A nanobody against a replication factor C domain protein

The starting design was a nanobody that rested its CDR2 and CDR3 loops against a largely helical target, a replication factor C C-terminal domain-containing protein from Peronosporaceae. The structures and binding outcomes that follow were all predicted by computer, and none was measured.

Target sequence, possibly a single domain: MTDGGFQAILRLGQGDMRRILNILQATSMAHDVVDEANVYLCTGNPLPKDVEAITHWLFNESFPVAVRKCAEMQKLKGYATSDILQDVYRYTTELELPPRCRMYLYDELAKLEHRLANGTTEELQLASLVAVFAIAREQMADAVAVSSAA

Starting nanobody: QVQLVESGGGSVQAGGSLRLSCAASGKTSSLKTMGWFRQAPGKEREGVAALIVRSGSAYYADSVKGRFTVSLDNAKNTVYLQMNSLKPEDTALYYCAAARGLLYRLNLPETYDYWGQGTQVTVSA

Backbone model:
Amino acid sequence: MTDGGFQAILRLGQGDMRRILNILQATSMAHDVVDEANVYLCTGNPLPKDVEAITHWLFNESFPVAVRKCAEMQKLKGYATSDILQDVYRYTTELELPPRCRMYLYDELAKLEHRLANGTTEELQLASLVAVFAIAREQMADAVAVSSAA
Amino acid sequence: QVQLVESGGGSVQAGGSLRLSCAASGKTSSLKTMGWFRQAPGKEREGVAALIVRSGSAYYADSVKGRFTVSLDNAKNTVYLQMNSLKPEDTALYYCAAARGLLYRLNLPETYDYWGQGTQVTVSA
């Protein structure tokens, strides 16, 4: 097992040892080597580059452009909205966001996760994800304008 | 501590090309984002391009998309900015920058921890 494969399994398992072991077992049964590429191939989870692109669009593009780009990526790559949401959430935890923006994002993303778990329409939930970030961006702009911290 | 040293600036005619280099030294393993900014006289510094180190993903300002390419040589800890189809509007002092945090917006210079001294790019008509 490569270091990249180990880190990918830890990332996708998110502290759930049962899930970590299941991913390891499935990948090792399907492939000769457990590396990052084979872990993502085996699990069907969004590639890190795709998550980075989606998150960049969520923070930087206008609402209609971000919706279109995320939907096109999802359709082309076959990503579930729940996986996109989970990985985008994980990416945002690595950012130094203003506290008010961070709290808003965590609360709204949890609400979206709940709605997806109850079988609501994925297309509407993808647009809802984009809308949550559009609102969070306004809170970031307000925090930057008020703060003098470098 | 990380030090960034830019090179490759100079004068070129419109339509020409230049390649900027930024060598990083010191505790480079802590860096997650590397980027390029530019500042023309009398204007605010603006983000040009950025790269996420772990994935190689690159992001560009609209004004340079399709003309500029950012890349990373991990073995040399060096980030490059290939600038093609240069315009007089690209004339500026170009800065390399690096951050210990991940990228979420291109034009946030206050989030970068380390800066180079800058290298001048001049594009004549």
């Amino acid at each position: 097992m490569t270091d990249g494969g180990f880190q990918a399994i830890l990332r996708l398992g998110q502290g759930d040892m049962r899930r970590i072991l299941n991913i390891l077992q499935a990948t090792s049964m399907a492939h000769d080597v457990v590396d990052e590429a084979n872990v993502y191939l085996c699990t069907g989870n969004p590639l890190p580059k795709d998550v980075e692109a989606i998150t960049h669009w969520l923070f930087n593009e206008s609402f209609p452009v971000a919706v279109r780009k995320c939907a096109e990526m999802q359709k082309l790559k076959g990503y579930a909205t729940s996986d996109i949401l989970q990985d985008v959430y994980r990416y945002t935890t690595e950012l130094e966001l203003p506290p008010r923006c961070r709290m808003y994002l965590y609360d709204e993303l949890a609400k979206l996760e709940h709605r997806l778990a109850n079988g609501t329409t994925e297309e509407l939930q993808l647009a809802s994800l984009v809308a949550v970030f559009a609102i969070a961006r306004e809170q970031m702009a307000d925090a930057v304008a008020v703060s003098s911290a470098a | 501590q990380v030090q960034l040293v830019e090179s490759g600036g100079g004068s070129v005619q419109a339509g020409g090309s230049l390649r900027l280099s930024c060598a990083a030294s010191g505790k480079t393993s802590s860096l997650k984002t590397m980027g390029w900014f530019r500042q023309a006289p009398g204007k605010e510094r603006e983000g040009v391009a950025a790269l996420i180190v772990r994935s190689g993903s690159a992001y560009y300002a609209d004004s340079v998309k399709g003309r500029f390419t950012v890349s990373l040589d991990n073995a040399k800890n060096t980030v490059y900015l290939q600038m093609n189809s240069l315009k007089p509007e690209d004339t500026a002092l170009y800065y390399c920058a690096a951050a210990r945090g991940l990228l979420y917006r291109l034009n946030l210079p206050e989030t970068y921890d380390y800066w180079g001294q800058g290298t001048q790019v001049t594009v004549s008509a």

Residues are numbered sequentially along each chain, without an antibody numbering scheme. CDR2 gathered around the target's Glu52, with Ile52 packing against it, Ser55 and Ser57 hydrogen bonding to it, and Arg54 forming salt bridges to both it and the target's Glu94. In CDR3, Leu102 through Arg105 lay against the target's Phe59, Asn60, Tyr91 and their neighbors. Each variant mutated the baseline, meaning the best nanobody so far, and was compared with it.

The first variant changed leucine 102 to proline, where the leucine had packed against the target's Tyr91 and Glu94. It scored below the baseline, and no reliable pose emerged. Proline shortens the side chain and constrains the backbone, and either effect could have unsettled CDR3.

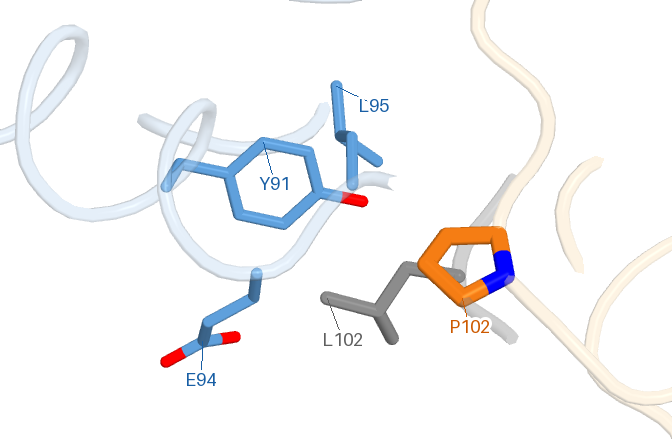
Leucine 102 to proline near the target's Tyr91, Glu94 and Leu95, with the old side chain gray, the new one orange and target residues blue. In every panel, a dashed line is a polar contact in that particular model; the text follows the consensus of the predictions, so the two can differ.

The second combined arginine 54 to lysine, leucine 103 to valine, arginine 105 to tyrosine and leucine 106 to lysine. Arg54 had made the salt bridges, Leu103 a backbone hydrogen bond to the target's Tyr91, and Arg105 a hydrogen bond to the target's Phe59 backbone, while Leu106 grazed the target's His56 and Asn60. The set was computed to be strongly unfavorable and gave no dependable complex. Lysine keeps arginine's charge but bridges two carboxylates less readily, one possible cause among several.

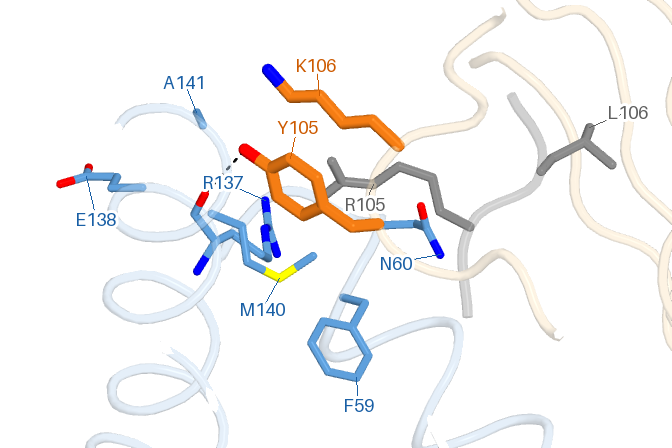
Arginine 105 to tyrosine and leucine 106 to lysine, near the target's Phe59, Asn60 and Arg137.

Next came serine 57 to arginine, replacing a hydroxyl that bonded to the target's Glu52. This was expected to reduce affinity sharply, and the nanobody could not be placed with confidence. A positive charge looks attractive beside a glutamate, but the long side chain may not have fitted where serine did.

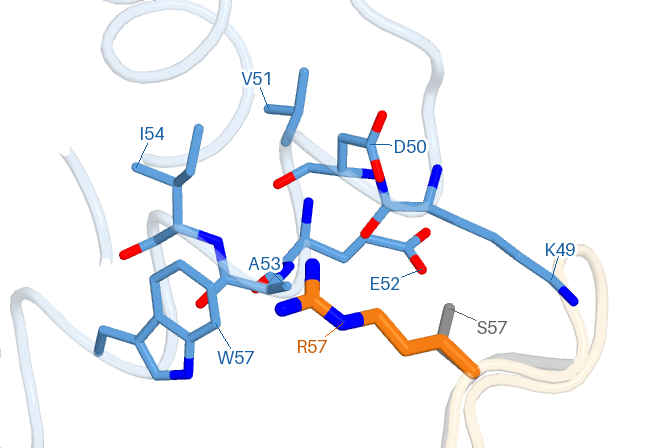
Serine 57 to arginine, laid onto the baseline pose near the target's Lys49, Glu52 and Ala53.

The fourth variant joined isoleucine 52 to valine, arginine 54 to serine and arginine 105 to leucine. The first two residues had contacted the target's Glu52, and Arg105 had lain against its Asn60. The combination scored far below the baseline, with the pose unresolved. Losing the Arg54 salt bridges was a plausible cause, though it was not tested alone.

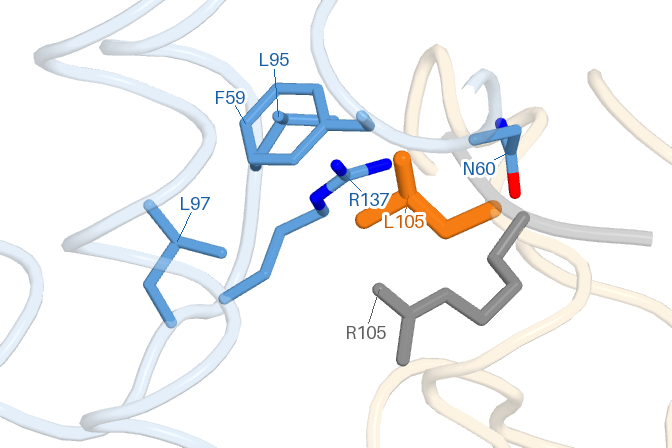
Arginine 105 to leucine, near the target's Phe59, Asn60 and Arg137.

The fifth took tyrosine 59 to asparagine, tyrosine 104 to tryptophan and glutamate 110 to methionine. Tyr59 had bonded to the backbone of the target's Glu52 and packed on its Ala53 and His56. Tyr104 had nestled among the target's Phe59, Leu95, Leu97 and Met140, while Glu110 had no stable partner. The mutations were predicted to impair binding severely, leaving no trustworthy pose. Lost packing at 59 or crowding at 104 might have been responsible.

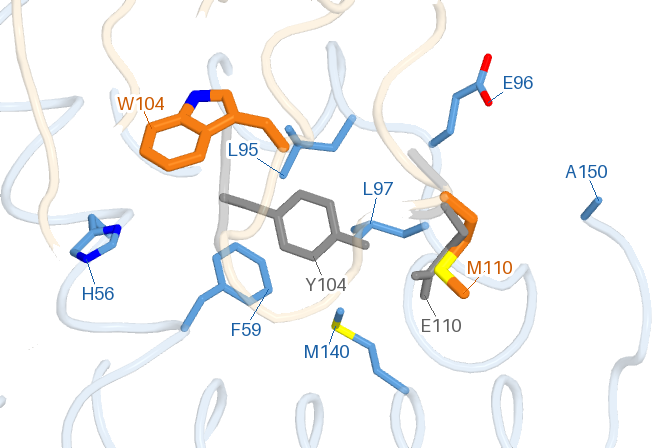
Tyrosine 104 to tryptophan and glutamate 110 to methionine, laid onto the baseline pose near the target's Phe59, Leu95 and Met140.

The sixth changed serine 55 to isoleucine, serine 57 to alanine and tyrosine 59 to arginine. All three original residues had hydrogen bonded to the target's Glu52, and Ser55 also touched its Lys49. This was predicted to be very harmful, and no convincing arrangement was found. Isoleucine and alanine have no hydroxyl, so the glutamate probably lost much of its polar support.

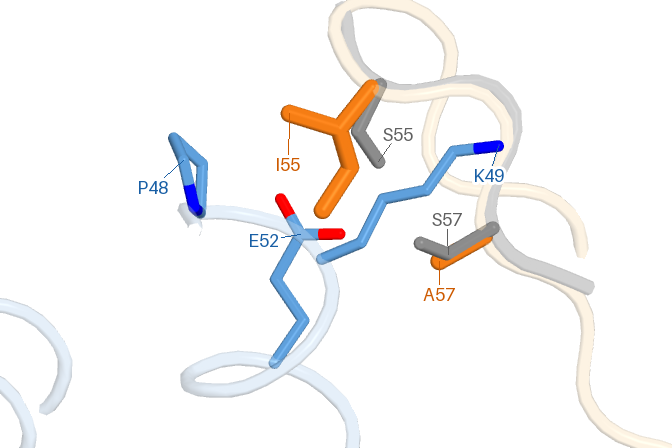
Serine 55 to isoleucine and serine 57 to alanine, laid onto the baseline pose near the target's Pro48, Lys49 and Glu52.

Then came serine 57 to aspartate, again replacing that partner of the target's Glu52. The variant scored far below the baseline and had no clear docking position. Aspartate would likely repel the glutamate, but since arginine had also fared poorly, the site seemed to call for a small, neutral hydrogen bond donor.

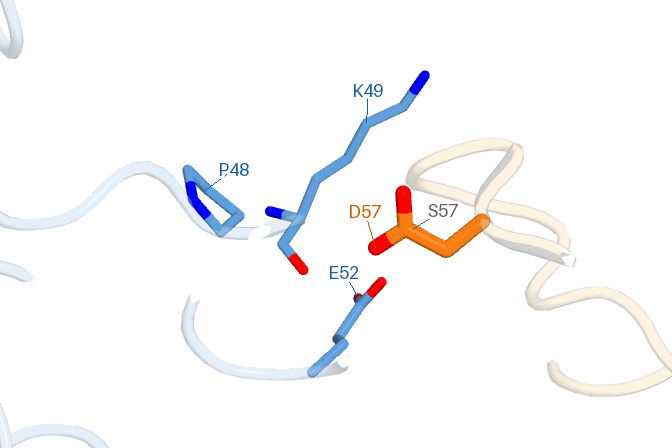
Serine 57 to aspartate, laid onto the baseline pose near the target's Pro48, Lys49 and Glu52.

The eighth variant changed leucine 102 to tryptophan, at the contact with the target's Tyr91 and Glu94. It was computed to be highly unfavorable, and its placement was uncertain. Together with the proline result, this suggested that leucine's particular size and shape mattered.

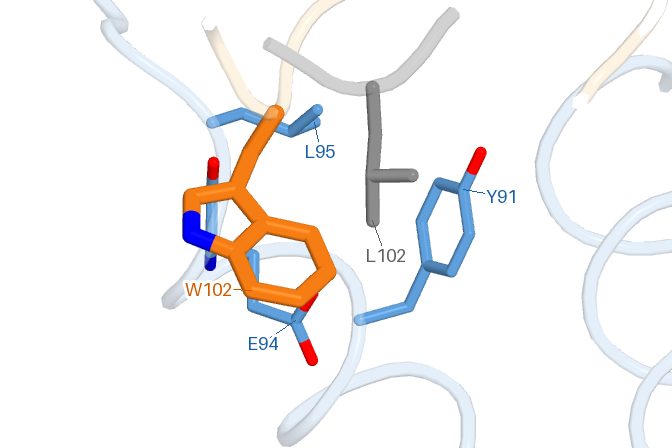
Leucine 102 to tryptophan, laid onto the baseline pose near the target's Tyr91, Glu94 and Leu95.

The ninth changed arginine 105 to glutamine. Besides contacting the target's Phe59 and Asn60, the arginine had sat close to its Arg137. This mutation was predicted to improve binding, and the variant became the baseline. Glutamine kept the hydrogen bond to the Phe59 backbone, and removing a positive charge probably relieved repulsion from Arg137.

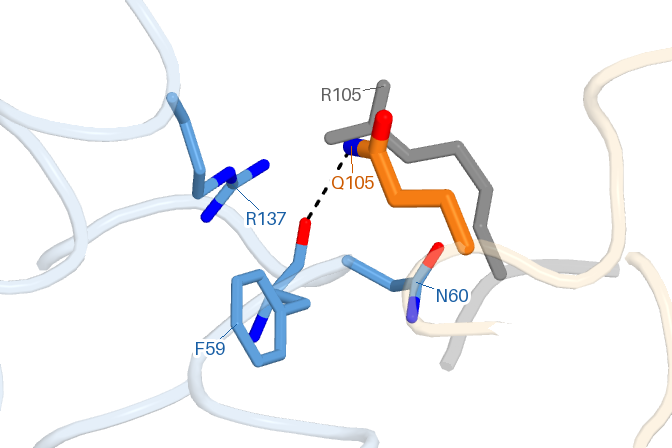
Arginine 105 to glutamine, near the target's Phe59, Asn60 and Arg137.

With Gln105 in place, the tenth variant combined glycine 101 to arginine, threonine 111 to leucine and aspartate 113 to asparagine. Gly101 had brushed the target's Glu96, and the other two made no lasting contact. It scored below the baseline. The nanobody adopted a different pose, with Arg101 against the target's Asn60 and Leu111 against its His56, so the new contacts may have come at the expense of a better arrangement.

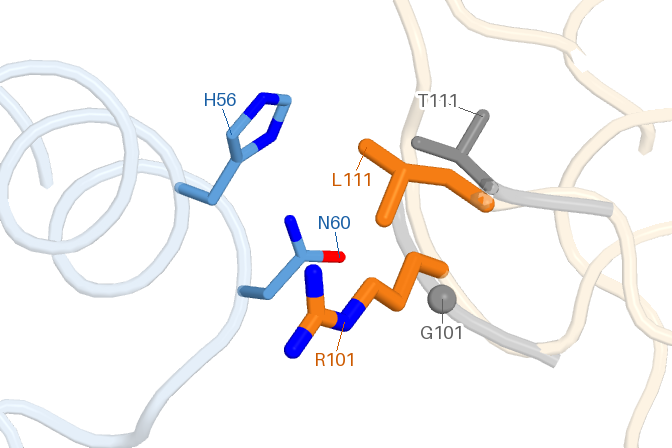
Glycine 101 to arginine and threonine 111 to leucine near the target's His56 and Asn60, with the old nanobody laid onto the new pose.

The eleventh brought together tyrosine 59 to tryptophan, leucine 102 to phenylalanine, leucine 103 to phenylalanine and tyrosine 104 to threonine. On the target, Tyr59 had touched His56, Leu102 had covered Tyr91, Glu94 and Leu95, Leu103 had skimmed Leu95, and Tyr104 had occupied the patch around Phe59. The set was expected to reduce affinity greatly and produced no credible pose. The larger rings may have crowded the interface, as suspected for tryptophan at 102.

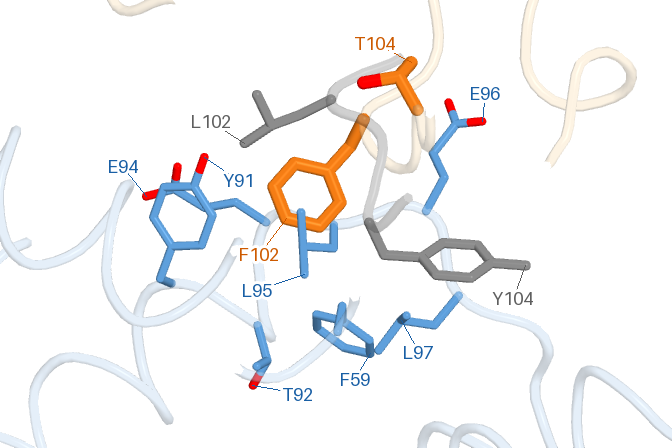
Leucine 102 to phenylalanine and tyrosine 104 to threonine, laid onto the baseline pose near the target's Phe59, Tyr91 and Leu95.

The twelfth made arginine 54 to phenylalanine, tyrosine 59 to histidine, glycine 101 to serine and tyrosine 104 to leucine. These positions had met the target at Glu52 and Glu94, His56, Glu96 and the Phe59 patch, respectively. The result was predicted to be very harmful, with no settled pose. Phenylalanine cannot form salt bridges, but the other mutations could also have contributed.

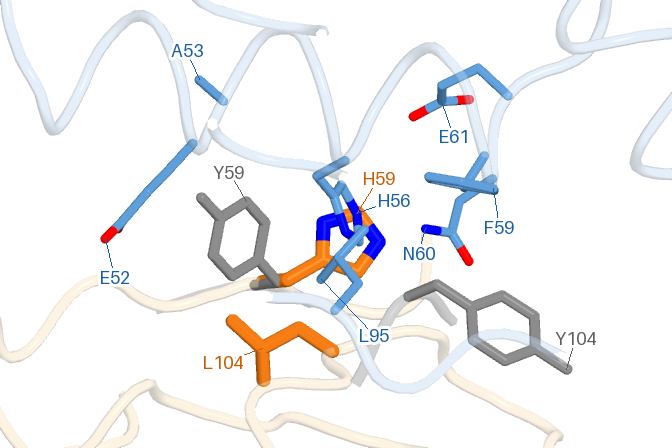
Tyrosine 104 to leucine and tyrosine 59 to histidine, laid onto the baseline pose near the target's Glu52, His56 and Phe59.

The thirteenth combined glycine 101 to arginine, tyrosine 104 to glycine, leucine 106 to tryptophan and aspartate 113 to asparagine. Tyr104 had both packed into the Phe59 patch and bonded through its backbone to the target's Asn60. Gly101 and Leu106 had only glancing contacts, and Asp113 no steady one. The variant scored above the baseline and replaced it.

Arg101 now formed a salt bridge with the target's Glu96 and a hydrogen bond to its Leu95 backbone, despite lying near its Arg102. Gly104 kept the bond to Asn60, and Trp106 added packing and a backbone bond there, while Gln105 lost its hydrogen bond to Phe59. The tenth variant had also carried Arg101 and Asn113, so context mattered. Perhaps glycine let the loop settle differently, but no mutation could be credited alone.

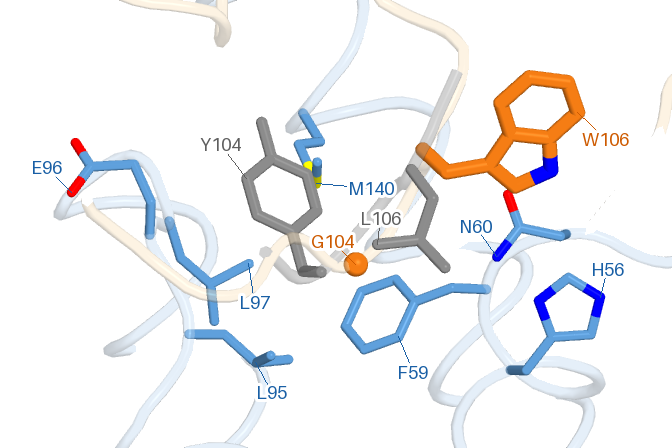
Tyrosine 104 to glycine and leucine 106 to tryptophan, near the target's Phe59, Asn60 and Leu95.

From that baseline came isoleucine 52 to threonine, serine 55 to arginine, serine 57 to threonine and glutamine 105 to isoleucine. The first three residues had engaged the target's Glu52, and Gln105 had rested on its Phe59. The combination was computed to be unfavorable. Arg55 gained a salt bridge to Glu52, and Ile105 packed on the target's Phe59, Arg137 and Met140. However, neither threonine held a steady contact, and Arg54 and Leu102 both let go of the target's Glu94. Those losses apparently outweighed the gains.

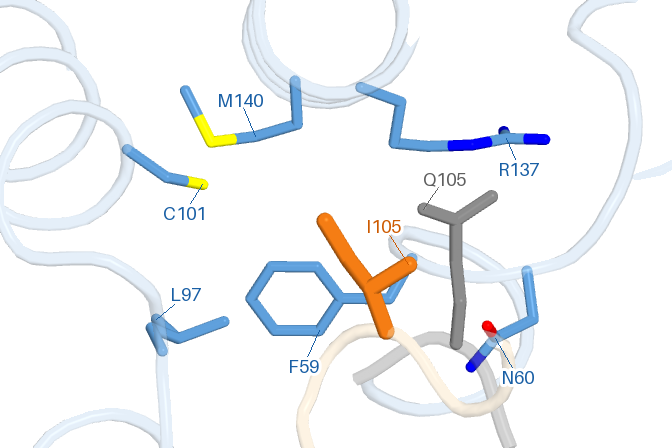
Glutamine 105 to isoleucine, near the target's Phe59, Arg137 and Met140.

The fifteenth variant took isoleucine 52 to threonine, tyrosine 59 to asparagine and glycine 104 to arginine, residues that had contacted the target's Glu52, His56 and Asn60, respectively. It was predicted to impair binding heavily, and no pose could be trusted. Reduced CDR2 packing and a long charged side chain near a hydrophobic patch were both possible causes.

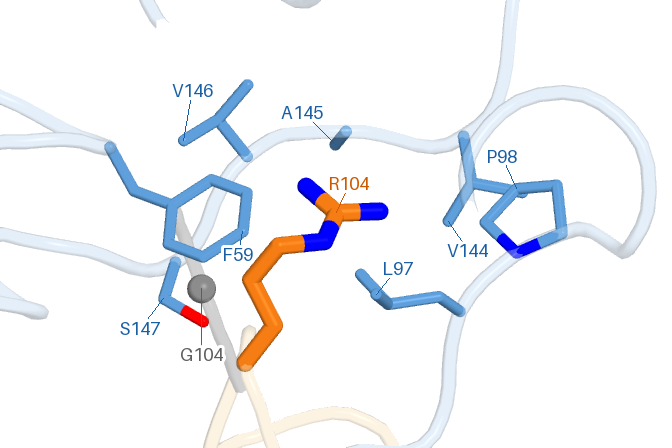
Glycine 104 to arginine, near the target's Phe59, Leu97 and Val144.

The sixteenth changed threonine 33 to glutamate in CDR1, with leucine 108 to isoleucine and threonine 111 to leucine in CDR3. Neither threonine had a stable target contact, and Leu108 just reached the target's Met140 and Val144. The set was expected to enhance affinity and became the baseline. Ile108 packed against both of those residues, Leu111 lightly touched the target's Glu96 and Met140, and Glu33 still had no steady partner. Better hydrophobic packing was a reasonable explanation, although the mutations were not separated.

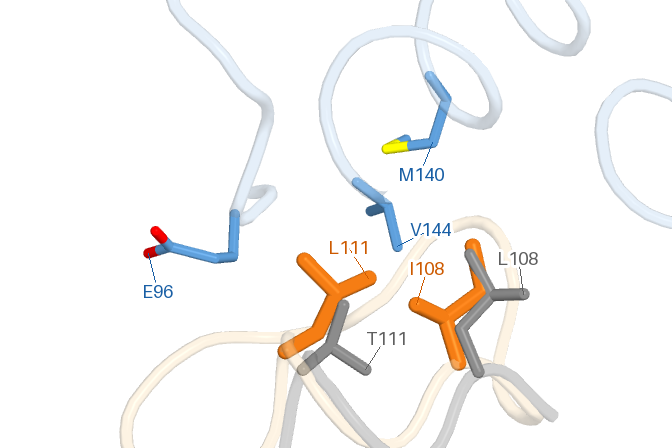
Leucine 108 to isoleucine and threonine 111 to leucine, near the target's Glu96, Met140 and Val144.

Another variant changed glycine 104 to valine, where the glycine had offered a backbone bond to the target's Asn60. It scored far below the baseline. Valine kept that bond and packed on the target's His56, Phe59, Leu95 and Met140, while Tyr59 and Leu102 also gained contacts. Yet Gln105 left the target's Phe59 and Arg137, and Glu110 left its Val144. The branched side chain may have displaced the rest of the loop, though the contacts did not fully explain so large a drop.

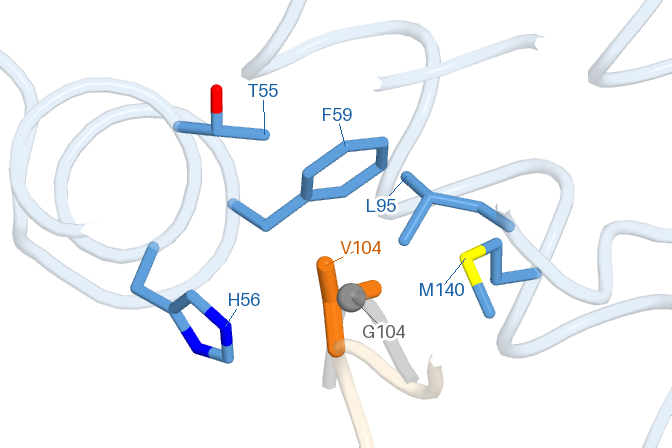
Glycine 104 to valine, near the target's His56, Phe59, Leu95 and Met140.

The best design overall was therefore the sixteenth variant, carrying Glu33, Arg101, Gly104, Gln105, Trp106, Ile108, Leu111 and Asn113. It scored far above the start, with moderate confidence in its predicted interface.

Final nanobody: QVQLVESGGGSVQAGGSLRLSCAASGKTSSLKEMGWFRQAPGKEREGVAALIVRSGSAYYADSVKGRFTVSLDNAKNTVYLQMNSLKPEDTALYYCAAARRLLGQWNIPELYNYWGQGTQVTVSA

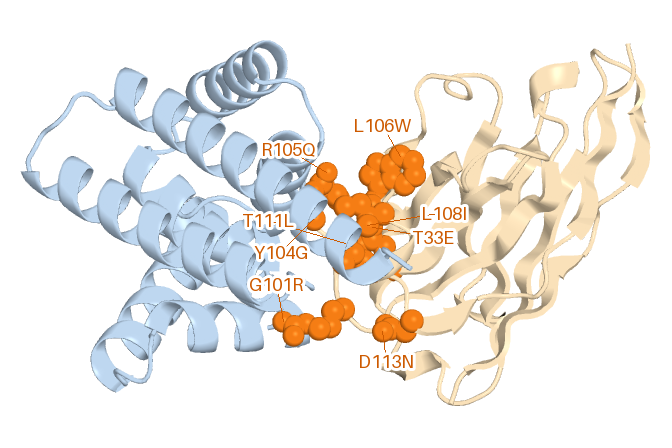
The final complex, with the target pale blue, the nanobody pale orange and side chains that differ from the start as orange spheres.

In the end, the predictions favored keeping CDR2 intact: Ile52 packed on the target's Glu52, the small hydroxyl side chains of Ser55 and Ser57 bonded to it, Arg54 paired with the target's Glu94, and Tyr59 lay on its His56. Only position 57 was tested alone there, and it rejected both charges.

In CDR3, they favored leucine at 102 against the target's Tyr91 and Glu94, and neutral glutamine at 105 against its Phe59, Arg137 and Met140. As parts of combinations, they favored Arg101 reaching the backbone of the target's Thr93 and Leu95, Gly104 bonding to its Asn60, and hydrophobic Ile108 on its Met140 and Val144. The unchanged Glu110 extended the interface to the target's Val144 and Ser148. The predictions argued against proline or a bulky ring at 102, arginine beside the target's Arg137, and valine in place of Gly104, where added contacts came with weaker predicted binding.